User: The target is a helix-turn-helix transcriptional regulator from Streptomyces.

Target sequence: MPRPTQPDDRVIARRRRVGEQVRRVREHHNLTQLDVCGRSGVDVATYSRIEQGHSSPKLDTLIRIADAIGCELVDFFR

Starting nanobody, numbered sequentially along the chain: QVQLVESGGGLVQAGGSLRLSCAASGSTSGIVVTGWYRQAPGKQRELVAAIQSSGSEAYGDFVKGRFTISRGNAKNTVYLQMNSLSVEDTAVYYCAAISRLGPDRYKEYWGQGTQVTVSS

Predicted starting complex, target first:
């Protein structure tokens, strides 16, 4: 029997919080979403979904975003 | 240097459509992403749509499938097709682009903005 592939509610809620933190940290550094995408090389569709909490980014993707903003990776998880 | 010039704004009735254009000139080969922002009176500027040189597209949540960003054949012009417009879409629309100038060197360019006014 097929198993659902969607994450559970706890995972979804925490993913949304990480996305909100990415947005908050970016805004604190006075950067636009285009700025971060341009600097990091992260695909704009991917970046947009990360901030909205609609995707689970790879660790390497979060590292590139942090470098582009000029923050610490841990800032996305506070 | 990159210069961005918007066109296509104006007055439209609710339910109507407009097509905005953003023409880039100058050192355009370094542009890695182009997009549209909007700002309504008393509100924060917000991302409407963006398109990367790869063709990847993103839209603000409020767009809900009504707008489409695209690039012209010469790749120096980006269009925003806006359908099913409502009064909440009334704003100044700005074109913005990020250009890569070298390793770890980027610059953001902005147009002067074009007014879109949606009447009921």
């Amino acid at each position: 029997m097929p198993r659902p592939t969607q994450p559970d509610d706890r995972v979804i809620a925490r993913r949304r919080r990480v996305g909100e933190q990415v947005r908050r940290v970016r805004e604190h550094h006075n950067l636009t979403q285009l700025d971060v995408c341009g600097r990091s090389g992260v695909d704009v569709a991917t970046y947009s979904r990360i901030e909205q909490g609609h995707s689970s980014p790879k660790l390497d993707t979060l590292i590139r975003i942090a470098d582009a903003i000029g923050c610490e990776l841990v800032d996305f998880f506070r | 240097q990159v210069q961005l010039v918007e066109s296509g704004g104006g007055l439209v009735q609710a339910g109507g459509s407009l097509r905005l254009s953003c023409a880039a000139s100058g050192s355009t080969s370094g542009i890695v992403v182009t997009g549209w922002y909007r700002q309504a009176p008393g509100k924060q500027r917000e991302l409407v749509a963006a398109i990367q040189s790869s063709g990847s597209e993103a839209y603000g949540d409020f767009v809900k499938g009504r707008f489409t960003i695209s690039r012209g054949n010469a790749k120096n012009t980006v269009y925003l097709q806006m359908n099913s417009l409502s009064v909440e879409d009334t704003a100044v629309y700005y074109c913005a682009a990020i250009s890569r100038l070298g390793p770890d060197r980027y610059k953001e360019y902005w147009g002067q903005g074009t007014q879109v006014t949606v009447s009921s």

Advisor: All structures and binding outcomes discussed here are computed predictions, not measurements.

User: Binder Y106, in CDR3, rests against target G38 and R39. Does Y106F make this binder stickier?

Advisor: No, it is predicted to be about equally sticky, so the starting design remains the parent sequence. F106 keeps both contacts, suggesting that the tyrosine hydroxyl adds little.

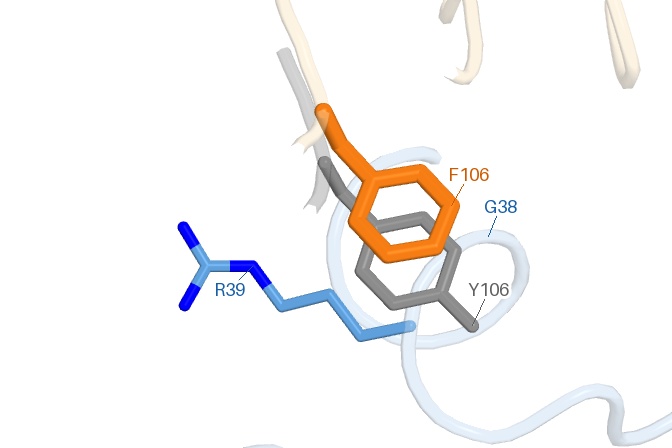
Y106F beside target G38 and R39, with the old side chain gray, the new one orange and target residues blue. The close-ups each come from a single predicted structure, whose polar contacts are dashed; the description keeps to bonds found in a majority of the models.

User: Binder S54, in CDR2, only grazes target D43. Does S54I improve binding?

Advisor: No, the prediction is roughly neutral, and S54 stays. I54 makes no consistent contact with the target, so its added hydrophobic surface probably goes unused.

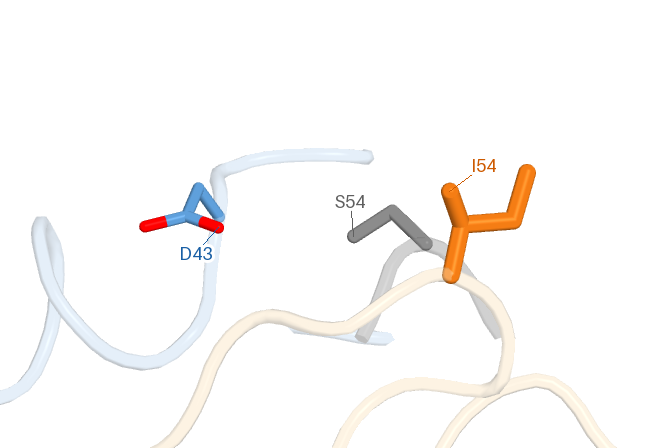
S54I near target D43.

User: I'm thinking about G35D in CDR1, where the glycine just brushes target L34. Worth it?

Advisor: Probably not; binding is predicted to fall sharply, so G35 stays. The design has no reliable bound pose to interpret, though placing a charge beside a hydrophobic leucine is plausibly costly.

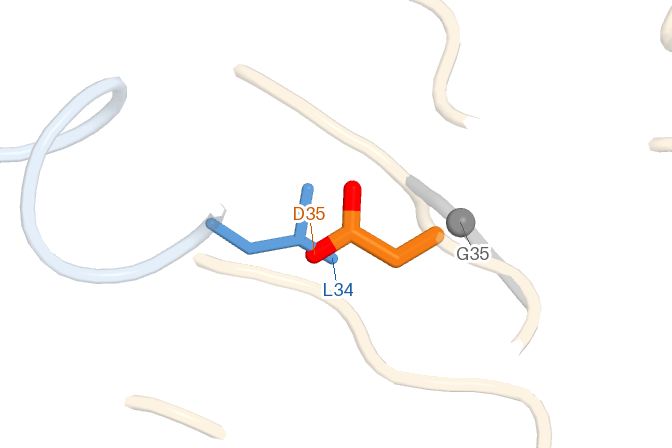
G35D overlaid on the parent's pose, near target L34.

User: Binder I98, in CDR3, sits against target L34 and D35. Does I98R make the binder stickier?

Advisor: No, it is predicted to be far less sticky, and the mutation is dropped. No trustworthy pose emerges. Arginine could in principle pair with target D35, but its long, charged side chain may be a poor substitute for hydrophobic packing against L34.

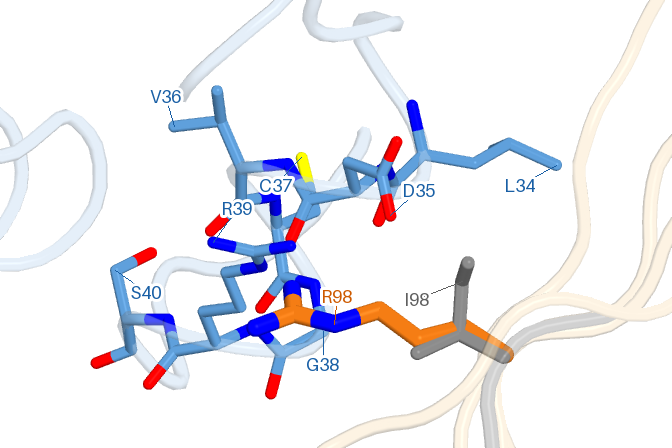
I98R overlaid on the parent's pose, with target residues L34 through S40.

User: Binder Q52, in CDR2, hydrogen-bonds to the backbone of target V42 and V44 and lies against D43 and V44. Does Q52I improve binding?

Advisor: No, it makes predicted binding much worse, so the glutamine stays. The binder's placement becomes uncertain. An isoleucine side chain cannot form hydrogen bonds, which probably leaves this stretch of target backbone without a partner.

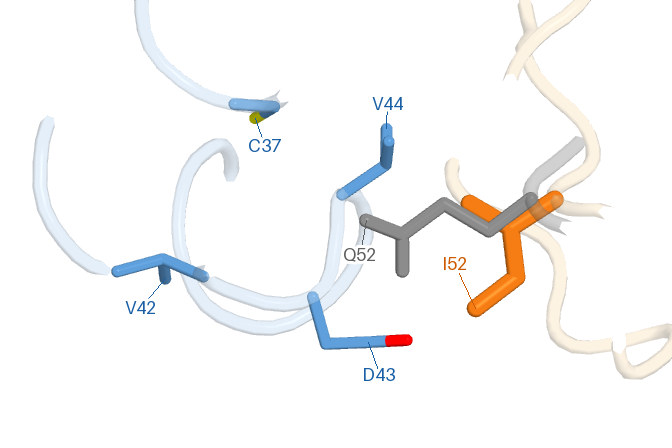
Binder Q52I with target C37, V42, D43 and V44.

User: Back at binder G35 and its light touch on target L34, is G35Y worth it?

Advisor: Probably not; binding is expected to fall, and G35 is kept. This design has no dependable pose. Since both aspartate and tyrosine do worse than glycine, there may be little room for a side chain here.

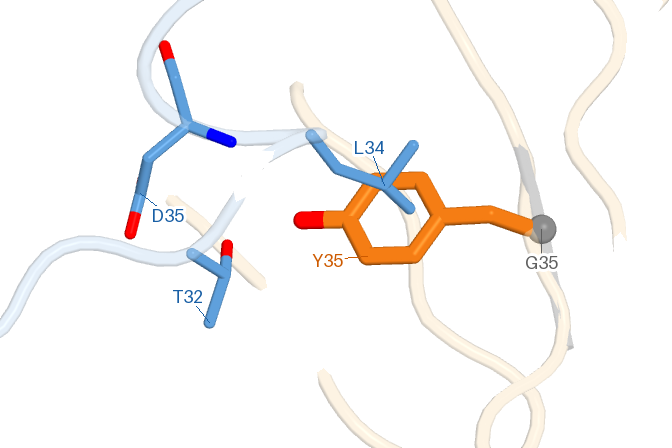
G35Y overlaid on the parent's pose, with target T32, L34 and D35.

User: Binder E108, in CDR3, hydrogen-bonds to target T32 and lies against both T32 and the negatively charged D35. Does E108Q make the binder stickier?

Advisor: Yes, it is predicted to be stickier, and this design becomes the parent sequence. Q108 keeps the hydrogen bond and packing with target T32 but no longer contacts D35. The likely benefit is that a neutral amide of similar size removes the repulsion between two carboxylates.

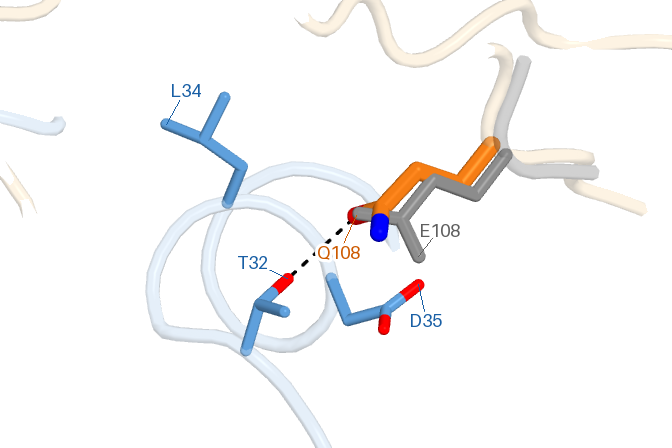
E108Q with target T32, L34 and D35.

User: Binder V33, in CDR1, leans on target L34. Does V33G improve binding?

Advisor: Yes, predicted binding improves, and V33G joins the parent sequence. G33 only skims target L34. Elsewhere, binder S56 gains a hydrogen bond to the backbone of target A45, while binder Y37 loses its packing and backbone hydrogen bond with L34. Removing the valine side chain may let the binder settle differently, in a way that outweighs the lost contacts.

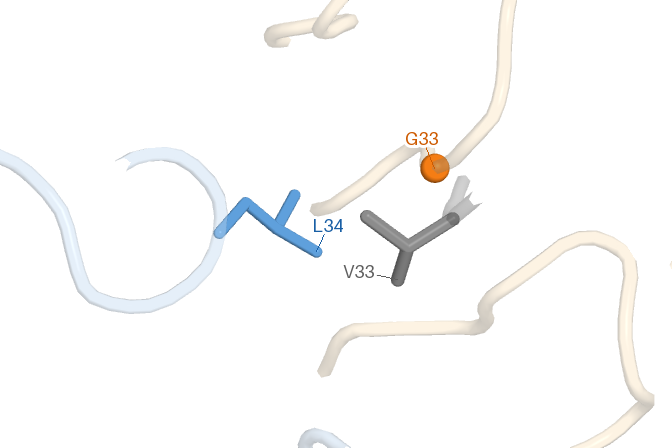
V33G beside target L34.

User: I'm thinking about G33W, replacing that glycine at the edge of target L34. Worth it?

Advisor: Probably not; a large loss of binding is predicted, so G33 stays. The binder cannot be placed with confidence. Both valine and tryptophan trail glycine, which suggests that bulk here obstructs a close approach.

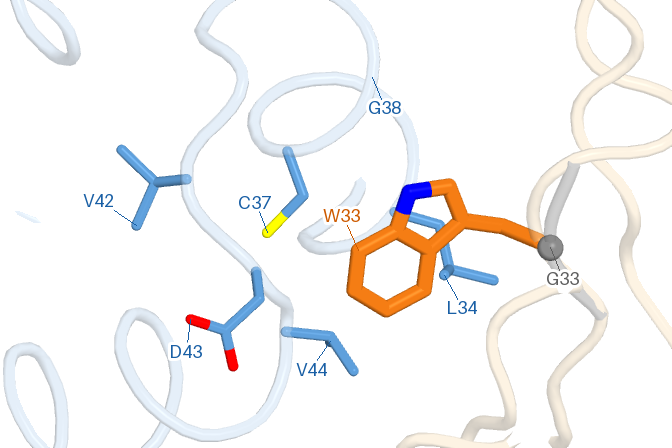
G33W overlaid on the parent's pose, with target L34, C37, G38 and V42 through V44.

User: Binder S56, in CDR2, now hydrogen-bonds to target D43 and the backbone of A45. Does S56M make the binder stickier?

Advisor: No, it is modelled as far less sticky, and S56 is retained. There is no convincing bound pose. Methionine is longer and lacks serine's hydroxyl, so it probably forfeits those hydrogen bonds and may crowd the site.

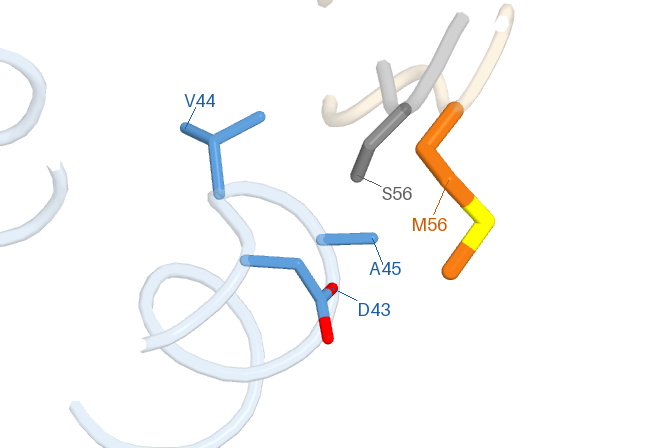
S56M with target D43, V44 and A45.

User: Binder I98 still contacts target L34 and D35. Does I98L improve binding?

Advisor: Yes, binding is predicted to improve, and the parent sequence now carries V33G+I98L+E108Q. L98 touches the same target residues, so the contacts alone don't explain the gain. Moving the side chain's branch farther from the backbone may give a more comfortable fit.

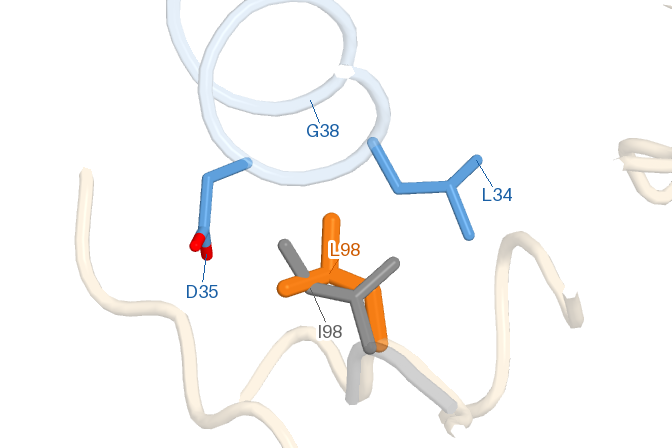
I98L with target L34, D35 and G38.

User: With that leucine against target L34 and D35, is L98D worth it?

Advisor: Probably not; computed binding drops steeply, so L98 stays. D98 still meets target L34 but loses D35, which probably repels it. With arginine also faring badly, this position appears to favor a hydrophobic side chain over either charge.

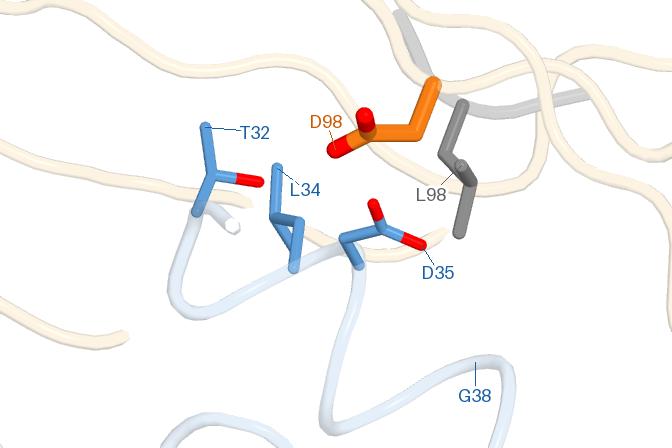
L98D with target T32, L34, D35 and G38.

User: Binder A58, in CDR2, nestles against target V44. Does A58V make the binder stickier?

Advisor: No, it is predicted to be much less sticky, and A58 is kept. V58 reaches target A45 and S48 as well as V44, but its neighbors lose contacts. Binder Q52 no longer rests on target D43, binder S56 loses its hydrogen bond to target A45, and the backbone of binder Y59 loses one to target Q52. The extra bulk probably wedges the surfaces apart.

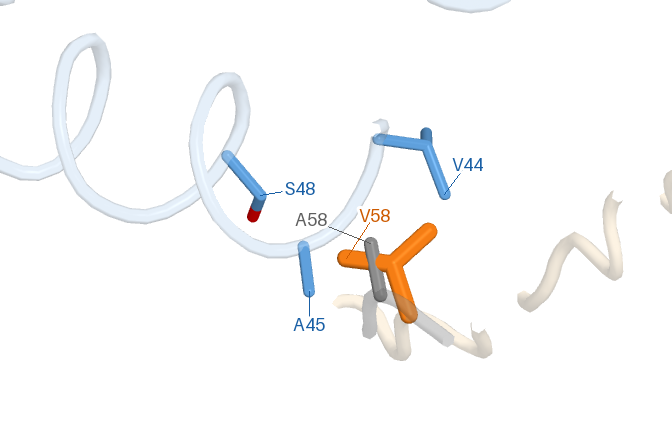
A58V with target V44, A45 and S48.

User: In the current parent sequence, Y106 lies against target G38 and R39 and also hydrogen-bonds to the G38 backbone. Does Y106L improve binding?

Advisor: Yes, stronger binding is predicted, and Y106L is carried forward. L106 keeps the packing but not the hydrogen bond, while binder R100 gains one to the backbone of target G38. Together with the neutral Y106F, this suggests that neither hydroxyl nor ring is needed, and that the smaller leucine may let CDR3 fit better.

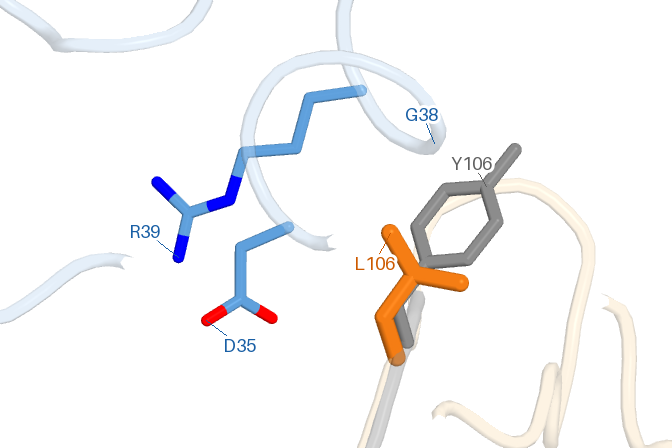
Y106L with target D35, G38 and R39.

User: Binder Q52 now rests on target D43 and V44 and hydrogen-bonds to the V44 backbone. I'm thinking about Q52N. Worth it?

Advisor: Probably not; binding is predicted to weaken, so the parent sequence stands. N52 touches target V44 and hydrogen-bonds to D43, but the backbone bond is gone. Binder S56 also loses its bond to target A45, although binder D61 gains contact with target H54. Asparagine keeps the amide but may be too short to reach the same backbone site.

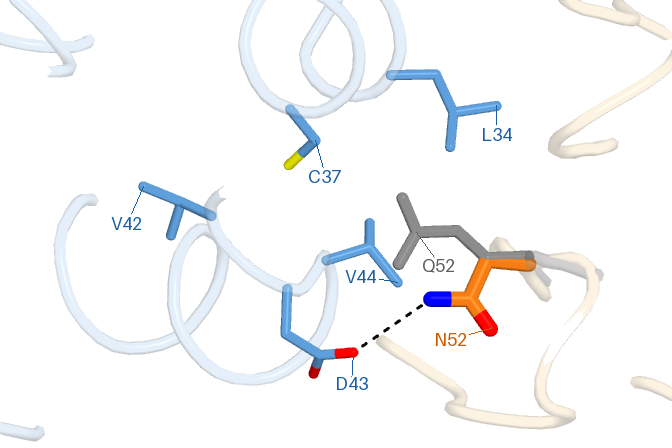
Binder Q52N with target L34, C37 and V42 through V44.

User: Binder Y59, in CDR2, hydrogen-bonds through its own backbone to target Q52. Does Y59F make the binder stickier?

Advisor: No, it is expected to be about as sticky, and Y59 stays. F59 makes the same bond, presumably because removing a side-chain hydroxyl leaves the backbone undisturbed.

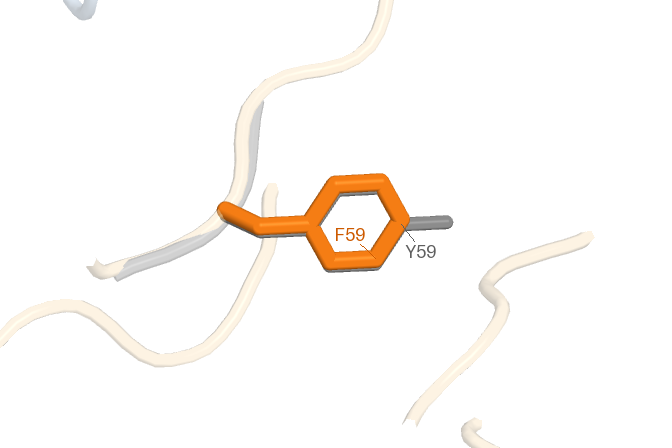
Y59F, with no target residue close enough to be drawn.

User: Returning to binder Q52, which contacts target D43 and V44 and bonds to the V44 backbone, does Q52R improve binding?

Advisor: No, predicted binding is far worse, and the mutation is dropped. No reliable pose results. Arginine can donate hydrogen bonds, but it is longer and charged. Alongside Q52I and Q52N, this suggests that the site favors both glutamine's neutral amide and its reach.

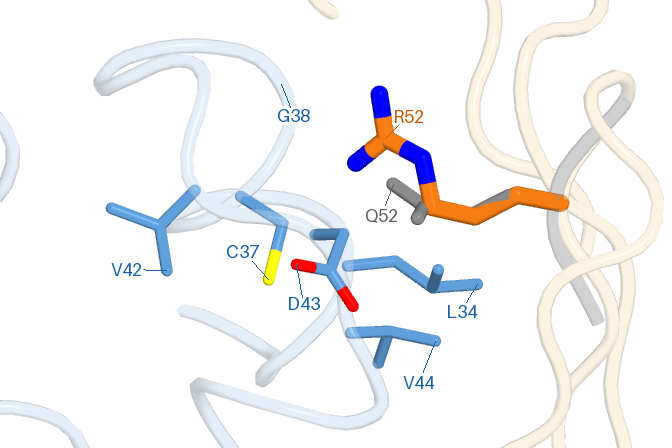
Binder Q52R overlaid on the parent's pose, with target L34, C37, G38 and V42 through V44.

User: Which design ranks best overall?

Advisor: V33G+I98L+Y106L+E108Q, which is predicted to bind far better than the starting design and has a confidently modelled interface.

Its sequence is: QVQLVESGGGLVQAGGSLRLSCAASGSTSGIVGTGWYRQAPGKQRELVAAIQSSGSEAYGDFVKGRFTISRGNAKNTVYLQMNSLSVEDTAVYYCAALSRLGPDRLKQYWGQGTQVTVSS

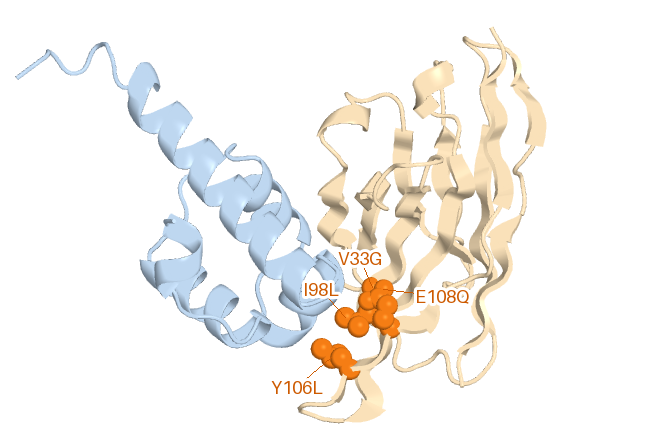
The whole final complex, with the target pale blue, the binder pale orange and the V33G+I98L+Y106L+E108Q sites as orange spheres.

User: What does this target want from a binder?

Advisor: The predictions favor moderately sized hydrophobic side chains in CDR3, with L98 against L34 and D35 of the target helix and L106 against G38 and R39. They also favor a neutral hydrogen-bonding partner, Q108, for target T32. In CDR2, they favor glutamine at 52 to reach the backbone of target V44, serine at 56 to bond with target D43 and the A45 backbone, and a small alanine at 58 against target V44. Glycine does best among the residues tried at CDR1 positions 33 and 35, next to target L34.

Other modelled contacts surround these, though no mutation tests them. Binder Y37 and W110 meet target T32, binder L47 and A50 meet target Q33 and L34 respectively, binder D61 meets target Q52 and H54, and binder R100 bonds to the target G38 backbone. S54I and Y59F make little predicted difference.

On the binder, the predictions argue against added bulk at 33, 35, 56 and 58, either charge at 98, a negative charge at 108 beside target D35, and changes to the length or amide of Q52.